# Supplementary Note: Stepwise redesign of a nanobody against an N-acetyltransferase domain-containing protein

The target is an N-acetyltransferase domain-containing protein from Bacteroidota, and the binder is a nanobody (VHH).

Target sequence: MITTASLVLRRLDLGDAPFIFQLLNTPSWKQYIGERNIKTLADAEGYIEKTIASFNELGFGPWCITLKANGQPIGICGLYQRSYLDAPDLGFAILPDYEGKGLAYESCLAVLDNVKTNHTFSGLYATTSADNTRSQNLLNRCGFNFLREITTPTGEQLNLYYLSLS

Starting nanobody sequence: QVQLVESGGGLVQAGGSLRLSCAASGFFFSISGLYWYRQAPGKEREWVAAIEPGTGDTEYADSVKGRFTISRDNAKNTVYLQMNSLKPEDTAVYYCYVYFRGQYWGQGTQVTVSA

Folding the sequences together gives this model.
Amino acid sequence: MITTASLVLRRLDLGDAPFIFQLLNTPSWKQYIGERNIKTLADAEGYIEKTIASFNELGFGPWCITLKANGQPIGICGLYQRSYLDAPDLGFAILPDYEGKGLAYESCLAVLDNVKTNHTFSGLYATTSADNTRSQNLLNRCGFNFLREITTPTGEQLNLYYLSLS
Amino acid sequence: QVQLVESGGGLVQAGGSLRLSCAASGFFFSISGLYWYRQAPGKEREWVAAIEPGTGDTEYADSVKGRFTISRDNAKNTVYLQMNSLKPEDTAVYYCYVYFRGQYWGQGTQVTVSA
Repeated sequence: MITTASLVLRRLDLGDAPFIFQLLNTPSWKQYIGERNIKTLADAEGYIEKTIASFNELGFGPWCITLKANGQPIGICGLYQRSYLDAPDLGFAILPDYEGKGLAYESCLAVLDNVKTNHTFSGLYATTSADNTRSQNLLNRCGFNFLREITTPTGEQLNLYYLSLS
Repeated sequence: QVQLVESGGGLVQAGGSLRLSCAASGFFFSISGLYWYRQAPGKEREWVAAIEPGTGDTEYADSVKGRFTISRDNAKNTVYLQMNSLKPEDTAVYYCYVYFRGQYWGQGTQVTVSA
């Protein structure tokens, strides 16, 4: 569990399935969803089970972002291991009503600080679509730099970013 | 139906102790994180403590660290808040909270700490 000035970042659980279903079906999800097709609550439960397994097996995974003030879940932020990358990748998504308030940035910084304390990675990746200026600006503010364009195994074109943790 | 029922509040002198309980039902208690919040008169509700499922990891607001202890008993579906070295500024209604397919709050229990 990670706490910030405004947020509590916690593990996902099956009680979050309606929230995850809502989040994964927003226009801003494209950052993560390339290989995830969530159409039912059972699909959202399957995603949650994979995040639980990630923490148990890899020692990292996505955190549920909640508001400290009232416990409301608003997004996810954390690390994924992609088959086509040789280091973990930072991902985040926030419900539209909570965008533009610095909360994604606060979450990313908290996750990066947690990584520096608990892991020995030499660096992290992040990916975003070329037209996602908001995510690109947030990644730059967190210290990520554009590295190159990539094509994923499913044929999706992404901008690859890198952050050195040395 | 998710239900949370707090108990154990009361009047206590500064420096004293109280133990709050929250009896829970209607959700998968053992897989859910549990929280305590409090609200003093004329103030906004504030987070006090949290306990994770499984590992039992805990977190506390800075104002209560070292004085308050959150714990859980999965066999009894109950979360506790042990409050030691109580101060007048701890006077508030204390709420149990869970997120399980929505936000759920208990009715609260009053804690009053006299000087």

All the gains, losses and null results below, like the structures themselves, are computational estimates, not measurements. Residues are numbered sequentially along each chain as shown.

## 1. S30L and R101Y

The first design combined two swaps. Ser30, in CDR1, had no steady contact with the target. Arg101, in CDR3, paired backbone to backbone with the target's Gly15 and packed against Gly15 and Pro18.

Together the swaps were predicted to impair binding severely, so the starting nanobody remained the running best. Leu30 still made no steady contact. Tyr101 kept the backbone pairing and gained more: packing against target residues Leu14 and Ala17, and a hydrogen bond to Glu45. The binder's Tyr99 also picked up packing against Gly15. These added contacts do not explain the loss, and the pair leaves open which swap was responsible.

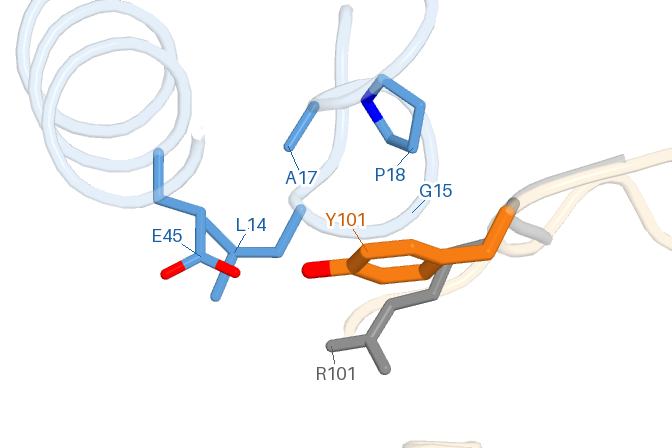
Close-up of R101Y with target residues Leu14, Gly15, Ala17, Pro18 and Glu45; the old side chain is gray, the new one orange and the target's residues blue. Here and below, any dashes link polar atoms that lie close in one sampled model; the text counts only contacts that most of the models share.

## 2. I31V and G33A

Both swaps fell in CDR1. Ile31 lightly touched the target's Asp13 and Leu14, and Gly33, with no side chain beyond hydrogen, lightly touched Asp13.

The modelled interface improved by a large margin, and this design became the running best. The direct changes were small: Val31 kept only a light touch on Asp13, while Ala33 reached both Arg10 and Asp13. Elsewhere, the binder's Trp47 now packed against target Val8. Its Glu52 packed against Arg10 and hydrogen-bonded to the backbone of Arg11, giving up a hydrogen bond to the backbone of Met1. The small methyl group at position 33 may have helped by filling space near Arg10, but the two swaps were not separated.

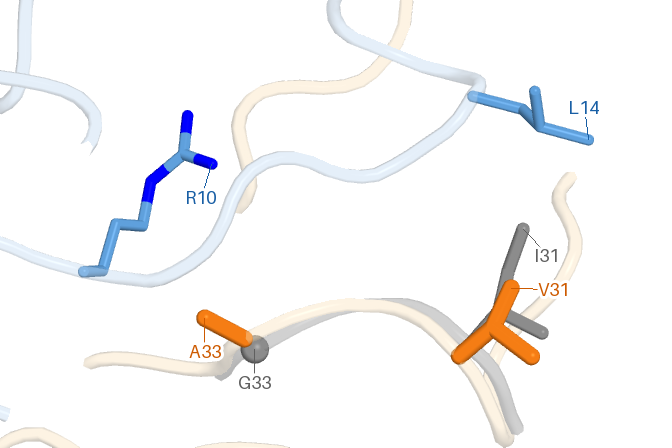
Close-up of I31V and G33A with target residues Arg10 and Leu14.

## 3. F100L

This design changed one residue in the middle of CDR3. Phe100 packed its aromatic ring against the target's Gly15, and leucine offered a smaller, non-aromatic hydrophobic side chain in its place.

The swap was expected to hurt binding badly, and the running best was unchanged. The model no longer settled on a trustworthy arrangement of the two proteins, so there are no reliable new contacts to describe. With only one target residue in contact with Phe100 beforehand, the contacts do not account for so large a loss.

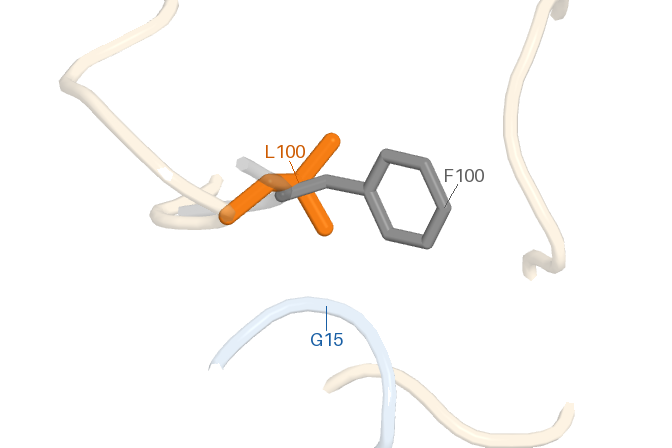
Close-up of F100L, laid onto the earlier design's pose, with target residue Gly15.

## 4. E52L

Glu52, in CDR2, packed against the target's Met1 and Arg10 and hydrogen-bonded to the backbone of Arg11. The swap replaced this charged side chain with a hydrophobic one of similar size.

Predicted affinity was essentially unchanged, and the running best stayed in place. Leu52 kept its packing against Met1 but lost the contacts with both arginines. One plausible reading is that a hydrophobic side chain suits Met1 well enough to offset the lost polar contacts.

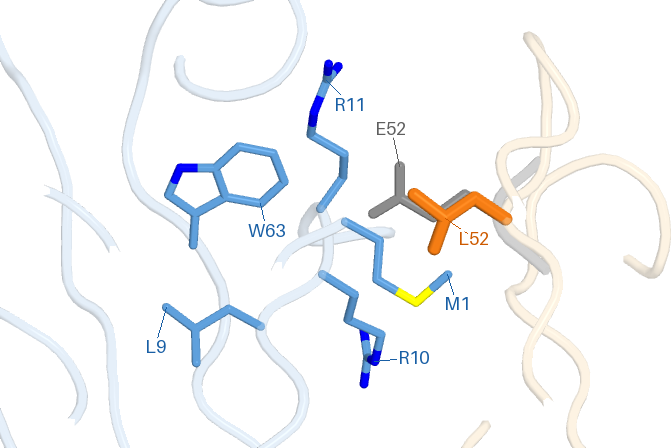
Close-up of E52L with target residues Met1, Leu9, Arg10, Arg11 and Trp63.

## 5. I51V

Ile51 sits beside Glu52 in CDR2, where it only grazed the target's Met1. Valine is the same kind of side chain, shorter by one carbon.

The modelled interaction was neither stronger nor weaker, and the running best was kept. Val51 grazed Met1 just as isoleucine had. So conservative a swap at the edge of the contact would be expected to matter little.

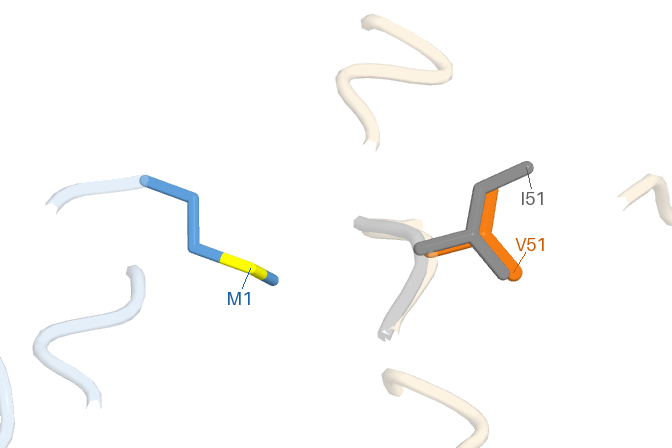
Close-up of I51V with target residue Met1.

## 6. E59K and Y97L

Two separate parts of the interface changed here. Glu59, in CDR2, packed against the target's Met1 and Thr3. Tyr97, at the start of CDR3, packed against Gly71 and used its side chain to hydrogen-bond to that residue's backbone.

The modelled interface deteriorated sharply, and the running best did not change. No dependable binding arrangement emerged, so neither Lys59 nor Leu97 can be given new contacts. Leucine cannot make the side-chain hydrogen bond that tyrosine made, which may be part of the cause. E59K also reversed a charge, however, and the design does not show how much each swap contributed.

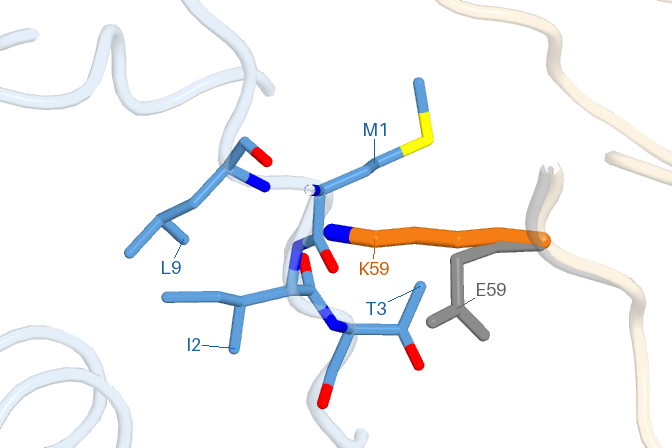
Close-up of E59K, laid onto the earlier design's pose, with target residues Met1, Ile2, Thr3 and Leu9.

## 7. A33V

Position 33 in CDR1 was changed again, this time on its own. Ala33 lightly touched the target's Arg10 and Asp13, and valine added two more methyl groups' worth of hydrophobic bulk.

The swap was predicted to improve binding clearly, and the design became the running best. Val33 now packed firmly against Arg10. Around it, Glu52 regained its hydrogen bond to the backbone of Met1 but lost its contacts with Arg10 and Arg11, and Trp47 no longer packed against Val8. The likely benefit is size: valine covers more of Arg10 than alanine could.

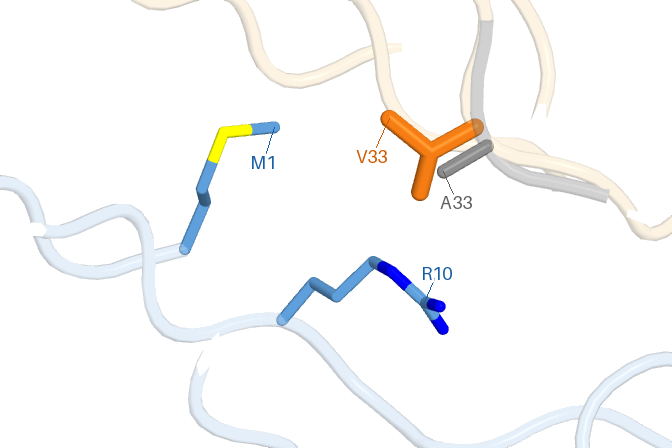
Close-up of A33V with target residues Met1 and Arg10.

## 8. E52D and R101Y

This design shortened the acidic side chain in CDR2 and put tyrosine at position 101 in CDR3. Glu52 packed against the target's Met1 and hydrogen-bonded to its backbone. Arg101 paired backbone to backbone with Gly15 and packed against Gly15 and Pro18.

Taken together, the swaps were expected to leave affinity about where it was, and the running best was retained. Asp52 only grazed Met1 and Arg11. Tyr101 kept the backbone pairing, added packing against Ala17 and formed a hydrogen bond to Glu45. Trp47 again packed against Val8, while Tyr97 lost a hydrogen bond to the backbone of Asn70. Gains at position 101 may have balanced losses at 52, though the pair cannot confirm it.

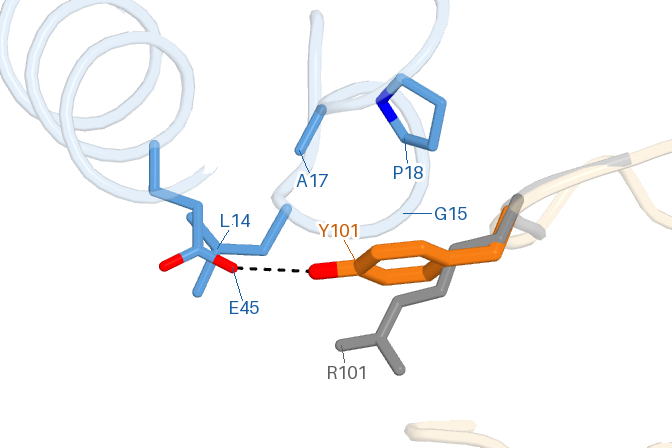
Close-up of R101Y with target residues Leu14, Gly15, Ala17, Pro18 and Glu45.

## 9. F29S, E52D, D57E and R101Y

Here the previous pair was combined with two further swaps, all made on the running best. Phe29, in CDR1, had no steady target contact. Asp57, in CDR2, merely brushed the target's Met1. Glu52 and Arg101 had the contacts described for the preceding design.

The modelled interface improved plainly, and all four swaps were carried forward in a new running best. Glu57 took over the role Glu52 had held, packing against Met1 and hydrogen-bonding to its backbone, while Asp52 only grazed Met1 and Arg11. Tyr101 packed against Leu14, Gly15, Ala17 and Pro18, kept its backbone pairing with Gly15, and hydrogen-bonded to both Glu45 and the backbone of Leu14. Ser29 made no steady contact.

In CDR1, Val31 now packed against Asp13, Ser32 hydrogen-bonded to Asp13, and Tyr35 packed against Val8. Tyr97 lost its hydrogen bond to the backbone of Asn70, and Gln103 its packing against Gln72. The longer glutamate at 57 may have helped by reaching Met1, but no single swap can be credited.

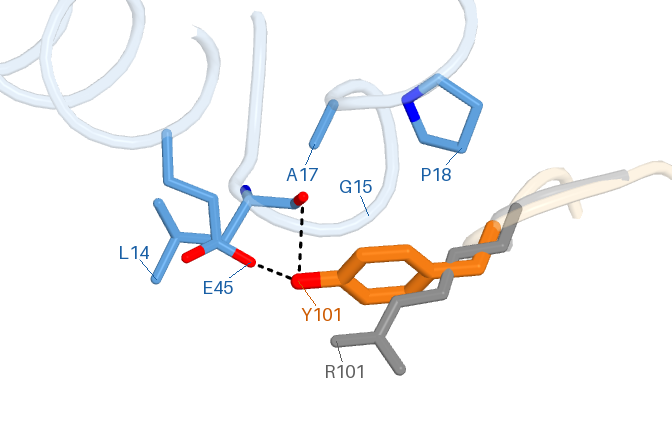
Close-up of R101Y with target residues Leu14, Gly15, Ala17, Pro18 and Glu45.

## 10. S30L

S30L, first seen alongside R101Y, was now made alone on a running best that already carried Tyr101. Ser30 still had no steady contact with the target.

The swap was predicted to make no real difference, and the running best was unchanged. Leu30 also stayed clear of the target, which fits the neutral result. In this background, at least, Leu30 and Tyr101 were tolerated together, so the heavy loss in the first design remains unexplained.

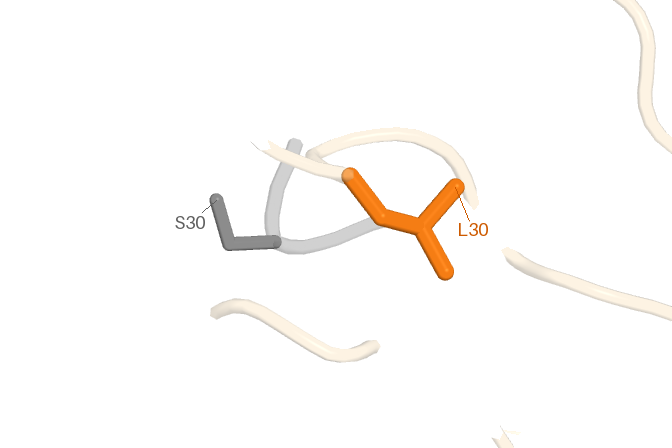
Close-up of S30L, with no target residue close enough to be drawn.

## 11. Y101R

This swap restored the original arginine at position 101 in CDR3. Tyr101 had packed against the target's Leu14, Gly15, Ala17 and Pro18, and had hydrogen-bonded to Glu45 and to the backbone of Leu14, besides its backbone pairing with Gly15.

The modelled interaction held steady, leaving the running best as it was. Arg101 kept the Gly15 pairing and the packing against Gly15 and Pro18, and formed a salt bridge with Glu45. Contacts with Leu14 and Ala17 disappeared, as did the packing of Tyr99 against Gly15. The attraction between arginine's positive charge and Glu45 probably made up for the lost tyrosine contacts.

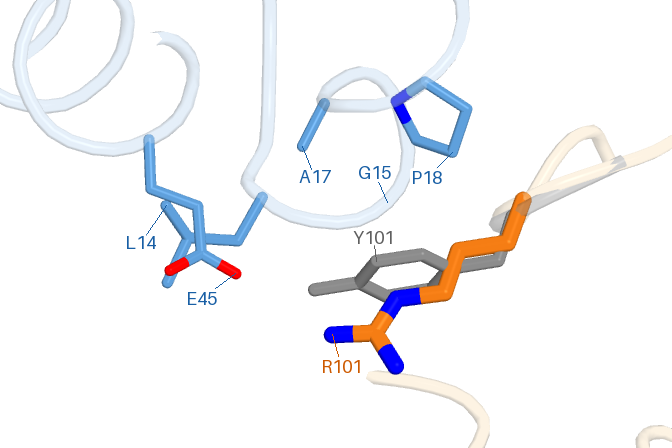
Close-up of Y101R with target residues Leu14, Gly15, Ala17, Pro18 and Glu45.

## 12. E57D

Glu57, in CDR2, packed against the target's Met1 and hydrogen-bonded to its backbone. Aspartate kept the negative charge on a shorter side chain.

No meaningful change in affinity was expected, and the running best stood. Asp57 kept the hydrogen bond to the backbone of Met1 but lost the packing, and Val31 no longer packed against Asp13. The retained acidic group, still able to hydrogen-bond, is a likely reason the swap was tolerated.

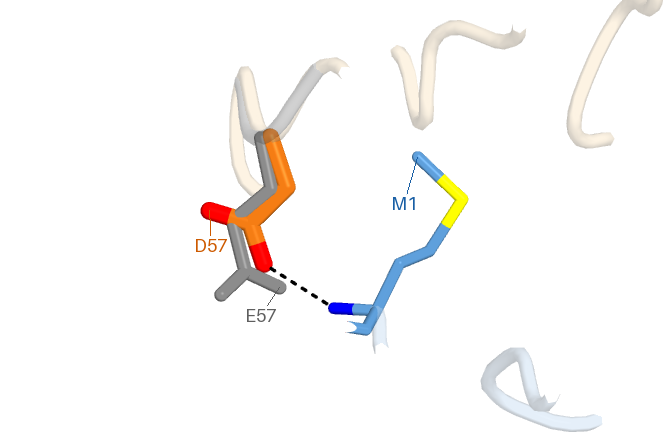
Close-up of E57D with target residue Met1.

## 13. S32K, Y99W, F100L and Q103S

One swap in CDR1 joined three in CDR3. Ser32 hydrogen-bonded to the target's Asp13, and Tyr99 packed against Gly15, Asp16, Phe19 and Pro73. Phe100 packed against Gly15. Gln103 hydrogen-bonded to Gln72 and, through its side chain, to the backbone of Asn70.

This combination was predicted to impair binding drastically, and the running best was kept. The model gave no reliable placement for the binder, so the new side chains have no contacts worth interpreting. F100L had been costly alone in an earlier background and may have contributed, but the four effects cannot be separated here.

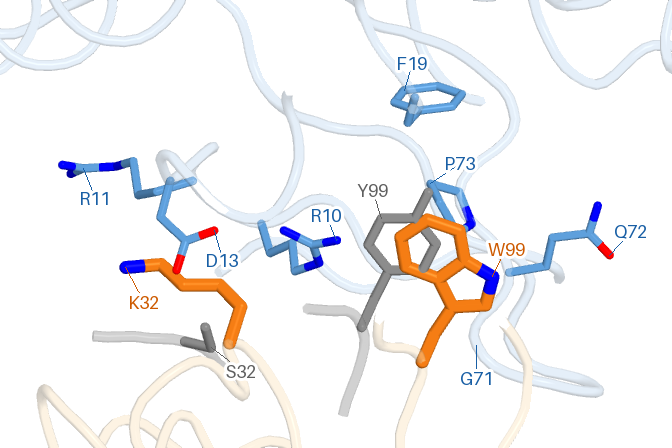
Close-up of Y99W and S32K with target residues Arg10, Arg11, Asp13, Phe19, Gly71, Gln72 and Pro73.

## 14. V31L, D52V, Y97R and Y101L

These swaps touched all three CDRs. Val31 packed against the target's Asp13, and Asp52 grazed Met1 and Arg11. Tyr97 packed against Gly71 and hydrogen-bonded to its backbone. Tyr101 had its broad set of contacts from Leu14 to Pro18, plus the hydrogen bond to Glu45.

The modelled interface became far weaker, and the running best was not replaced. Leu31 turned to the target's Ile52, and Val52 only grazed Met1. Arg97 packed against Gly71 without the hydrogen bond. Leu101 kept the backbone pairing with Gly15 and the packing against Gly15 and Pro18, but nothing else.

Ser29 and Phe100 gained packing against Asp13, and the backbone of Ser32 hydrogen-bonded to it. Tyr35, however, lost its contacts with Arg10 and Thr66. The loss of several polar contacts at once probably mattered, though no one swap can be blamed.

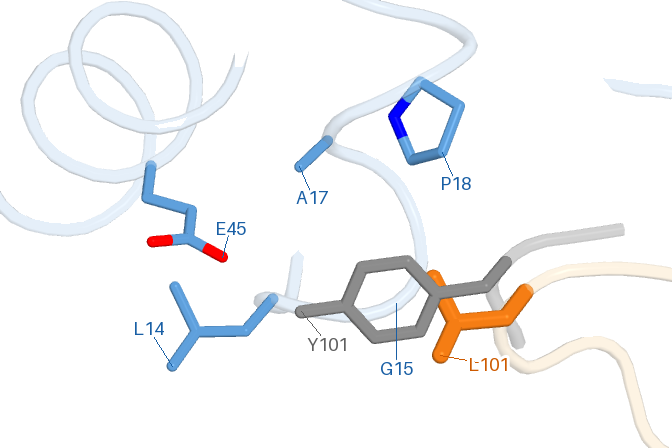
Close-up of Y101L with target residues Leu14, Gly15, Ala17, Pro18 and Glu45.

## 15. F100N and Q103S

Two CDR3 positions changed together. Phe100 packed against the target's Gly15, and Gln103 hydrogen-bonded to Gln72 and to the backbone of Asn70.

Predicted binding was much the same as before, and the running best remained in place. Asn100 lightly touched Asp13 and Gly15. Ser103 kept a hydrogen bond to Gln72 but lost the one to the backbone of Asn70. Serine's remaining polar contact may have helped preserve the interface. The result also shows that an aromatic ring at position 100 was not essential in this background, which makes the earlier F100L loss harder to explain.

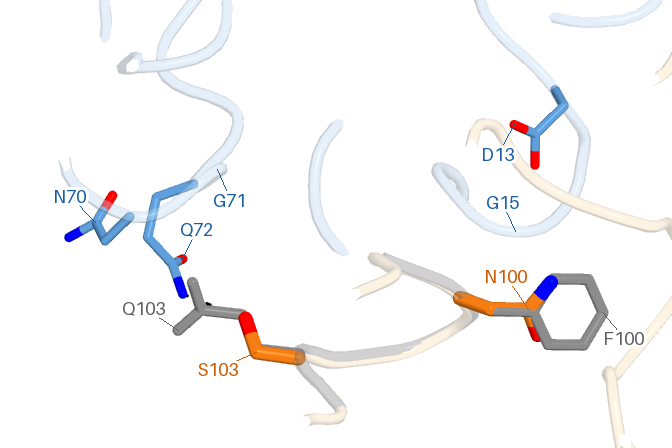
Close-up of Q103S and F100N with target residues Asp13, Gly15, Asn70, Gly71 and Gln72.

## 16. E59Y and Y99L

Glu59, in CDR2, packed against the target's Met1 and Thr3. Tyr99, in CDR3, packed against Gly15, Asp16, Phe19 and Pro73.

The swaps were expected to reduce affinity greatly, so the running best was untouched. The binder was modelled in a different position on the target, where Tyr59 packed against Ser83 and Leu99 against Phe60, Pro88 and Phe121. Leucine's hydrophobic character may favor that new, largely hydrophobic setting over the original site, but the two swaps were not tested apart.

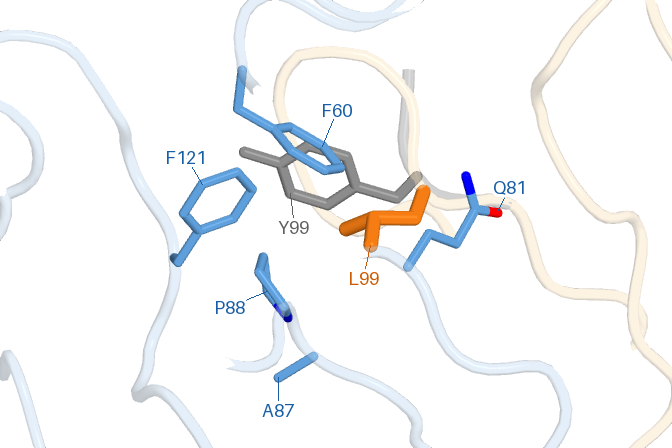
Close-up of Y99L, with the old binder laid onto the new pose and target residues Phe60, Gln81, Ala87, Pro88 and Phe121.

## 17. A50P, T55Y, Y97W and Y99G

Two CDR2 swaps accompanied two in CDR3. Ala50 packed against the target's Met1, and Thr55 grazed Arg11. Tyr97 packed against Gly71 and hydrogen-bonded to its backbone, and Tyr99 made its four-residue contact with Gly15, Asp16, Phe19 and Pro73.

Binding was predicted to suffer heavily, and the running best carried on unchanged. Pro50 still packed against Met1, and Tyr55 gained packing against Arg11. Trp97 kept its contact with Gly71 but directed its hydrogen bond to the backbone of Asn70. Gly99 only grazed Asp13 and Gly15.

The backbone of Val33 gained a hydrogen bond to Asp13, Tyr37 packed against Ala69, and Gln103 packed against Gln72. In exchange, Val31 and Ser32 lost their contacts with Asp13, and Tyr35 its packing against Val8. Removing the whole side chain at 99 is a likely contributor, though not an isolated one.

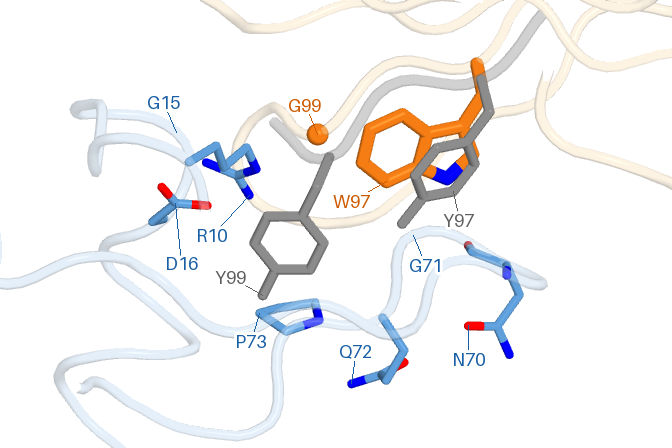
Close-up of Y99G and Y97W with target residues Arg10, Gly15, Asp16, Asn70, Gly71, Gln72 and Pro73.

## 18. Y97I

This design tested position 97 alone. Tyr97 packed against the target's Gly71 and hydrogen-bonded to its backbone, while isoleucine is hydrophobic and has no hydrogen-bonding group in its side chain.

The swap was predicted to impair binding clearly, and the running best held. Ile97 only grazed Asn70. Tyr37 gained a hydrogen bond to the backbone of Leu67 and Gln103 one to the backbone of Gly71, but these did not make up the difference. The likely cause is the loss of tyrosine's polar contact together with its packing against Gly71.

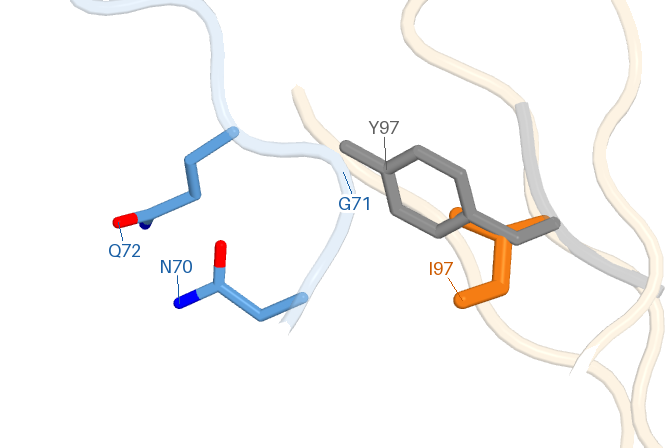
Close-up of Y97I with target residues Asn70, Gly71 and Gln72.

## The final design

The overall best was the ninth design, which carries F29S, I31V, G33V, E52D, D57E and R101Y relative to the start. Its predicted improvement over the starting nanobody is large and its modelled interface is confident, but whether it really binds is unknown.

Final nanobody sequence: QVQLVESGGGLVQAGGSLRLSCAASGFFSSVSVLYWYRQAPGKEREWVAAIDPGTGETEYADSVKGRFTISRDNAKNTVYLQMNSLKPEDTAVYYCYVYFYGQYWGQGTQVTVSA

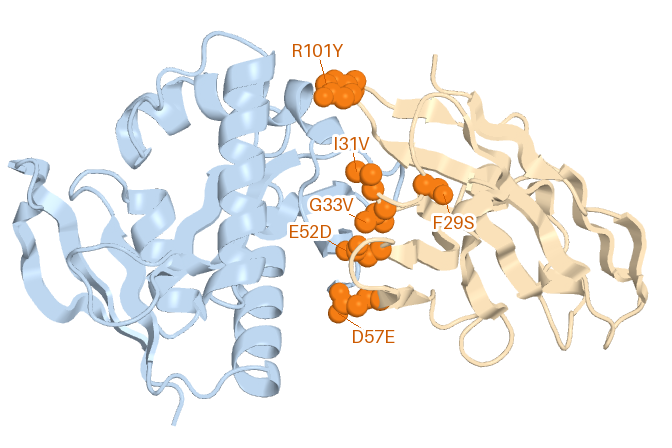
The whole final complex, with the target in pale blue, the binder in pale orange and the side chains that differ from the start shown as orange spheres.

## What this target wants from a binder

The predictions favor a nanobody that reaches three neighboring patches of the target: Met1 and Thr3; Arg10 and Asp13 through Pro18; and the loop from Lys68 to Pro73.

In CDR3, position 97 calls most clearly for tyrosine, which can both pack against Gly71 and hydrogen-bond to its backbone. Isoleucine was worse alone, and leucine, arginine and tryptophan all appeared in designs that fared far worse. Tyrosine also looks best at 99, where it spans Gly15, Asp16, Phe19 and Pro73. Tryptophan, leucine and glycine there all accompanied large losses, though never as single swaps.

Position 101 accepts tyrosine or arginine, both of which can engage Glu45. Leucine cannot, and it appeared only in a failing combination. Position 100 is less clear: leucine was very costly alone in an earlier background, yet asparagine was tolerated alongside Q103S. At 103, a polar side chain that can hydrogen-bond to Gln72 seems sufficient.

In CDR1, position 33 favors hydrophobic bulk against Arg10, with valine clearly better than alanine. Serine at 32 suits Asp13, while lysine was tried only within a failing group. Valine at 31 belongs to the best design, but its own effect was never isolated.

In CDR2, an acidic residue at 57 serves Met1 well, whether glutamate or aspartate. Position 52 is forgiving, and 51 accepted a conservative change. Glutamate at 59 is the safer choice, since lysine and tyrosine occurred only in designs with large losses, each beside a CDR3 swap that may have been to blame.

Above all, the predictions advise against trading the CDR3 tyrosines at 97 and 99 for aliphatic side chains, and against changing several contact residues at once. They also caution that extra modelled contacts do not guarantee a better design, as the first one showed.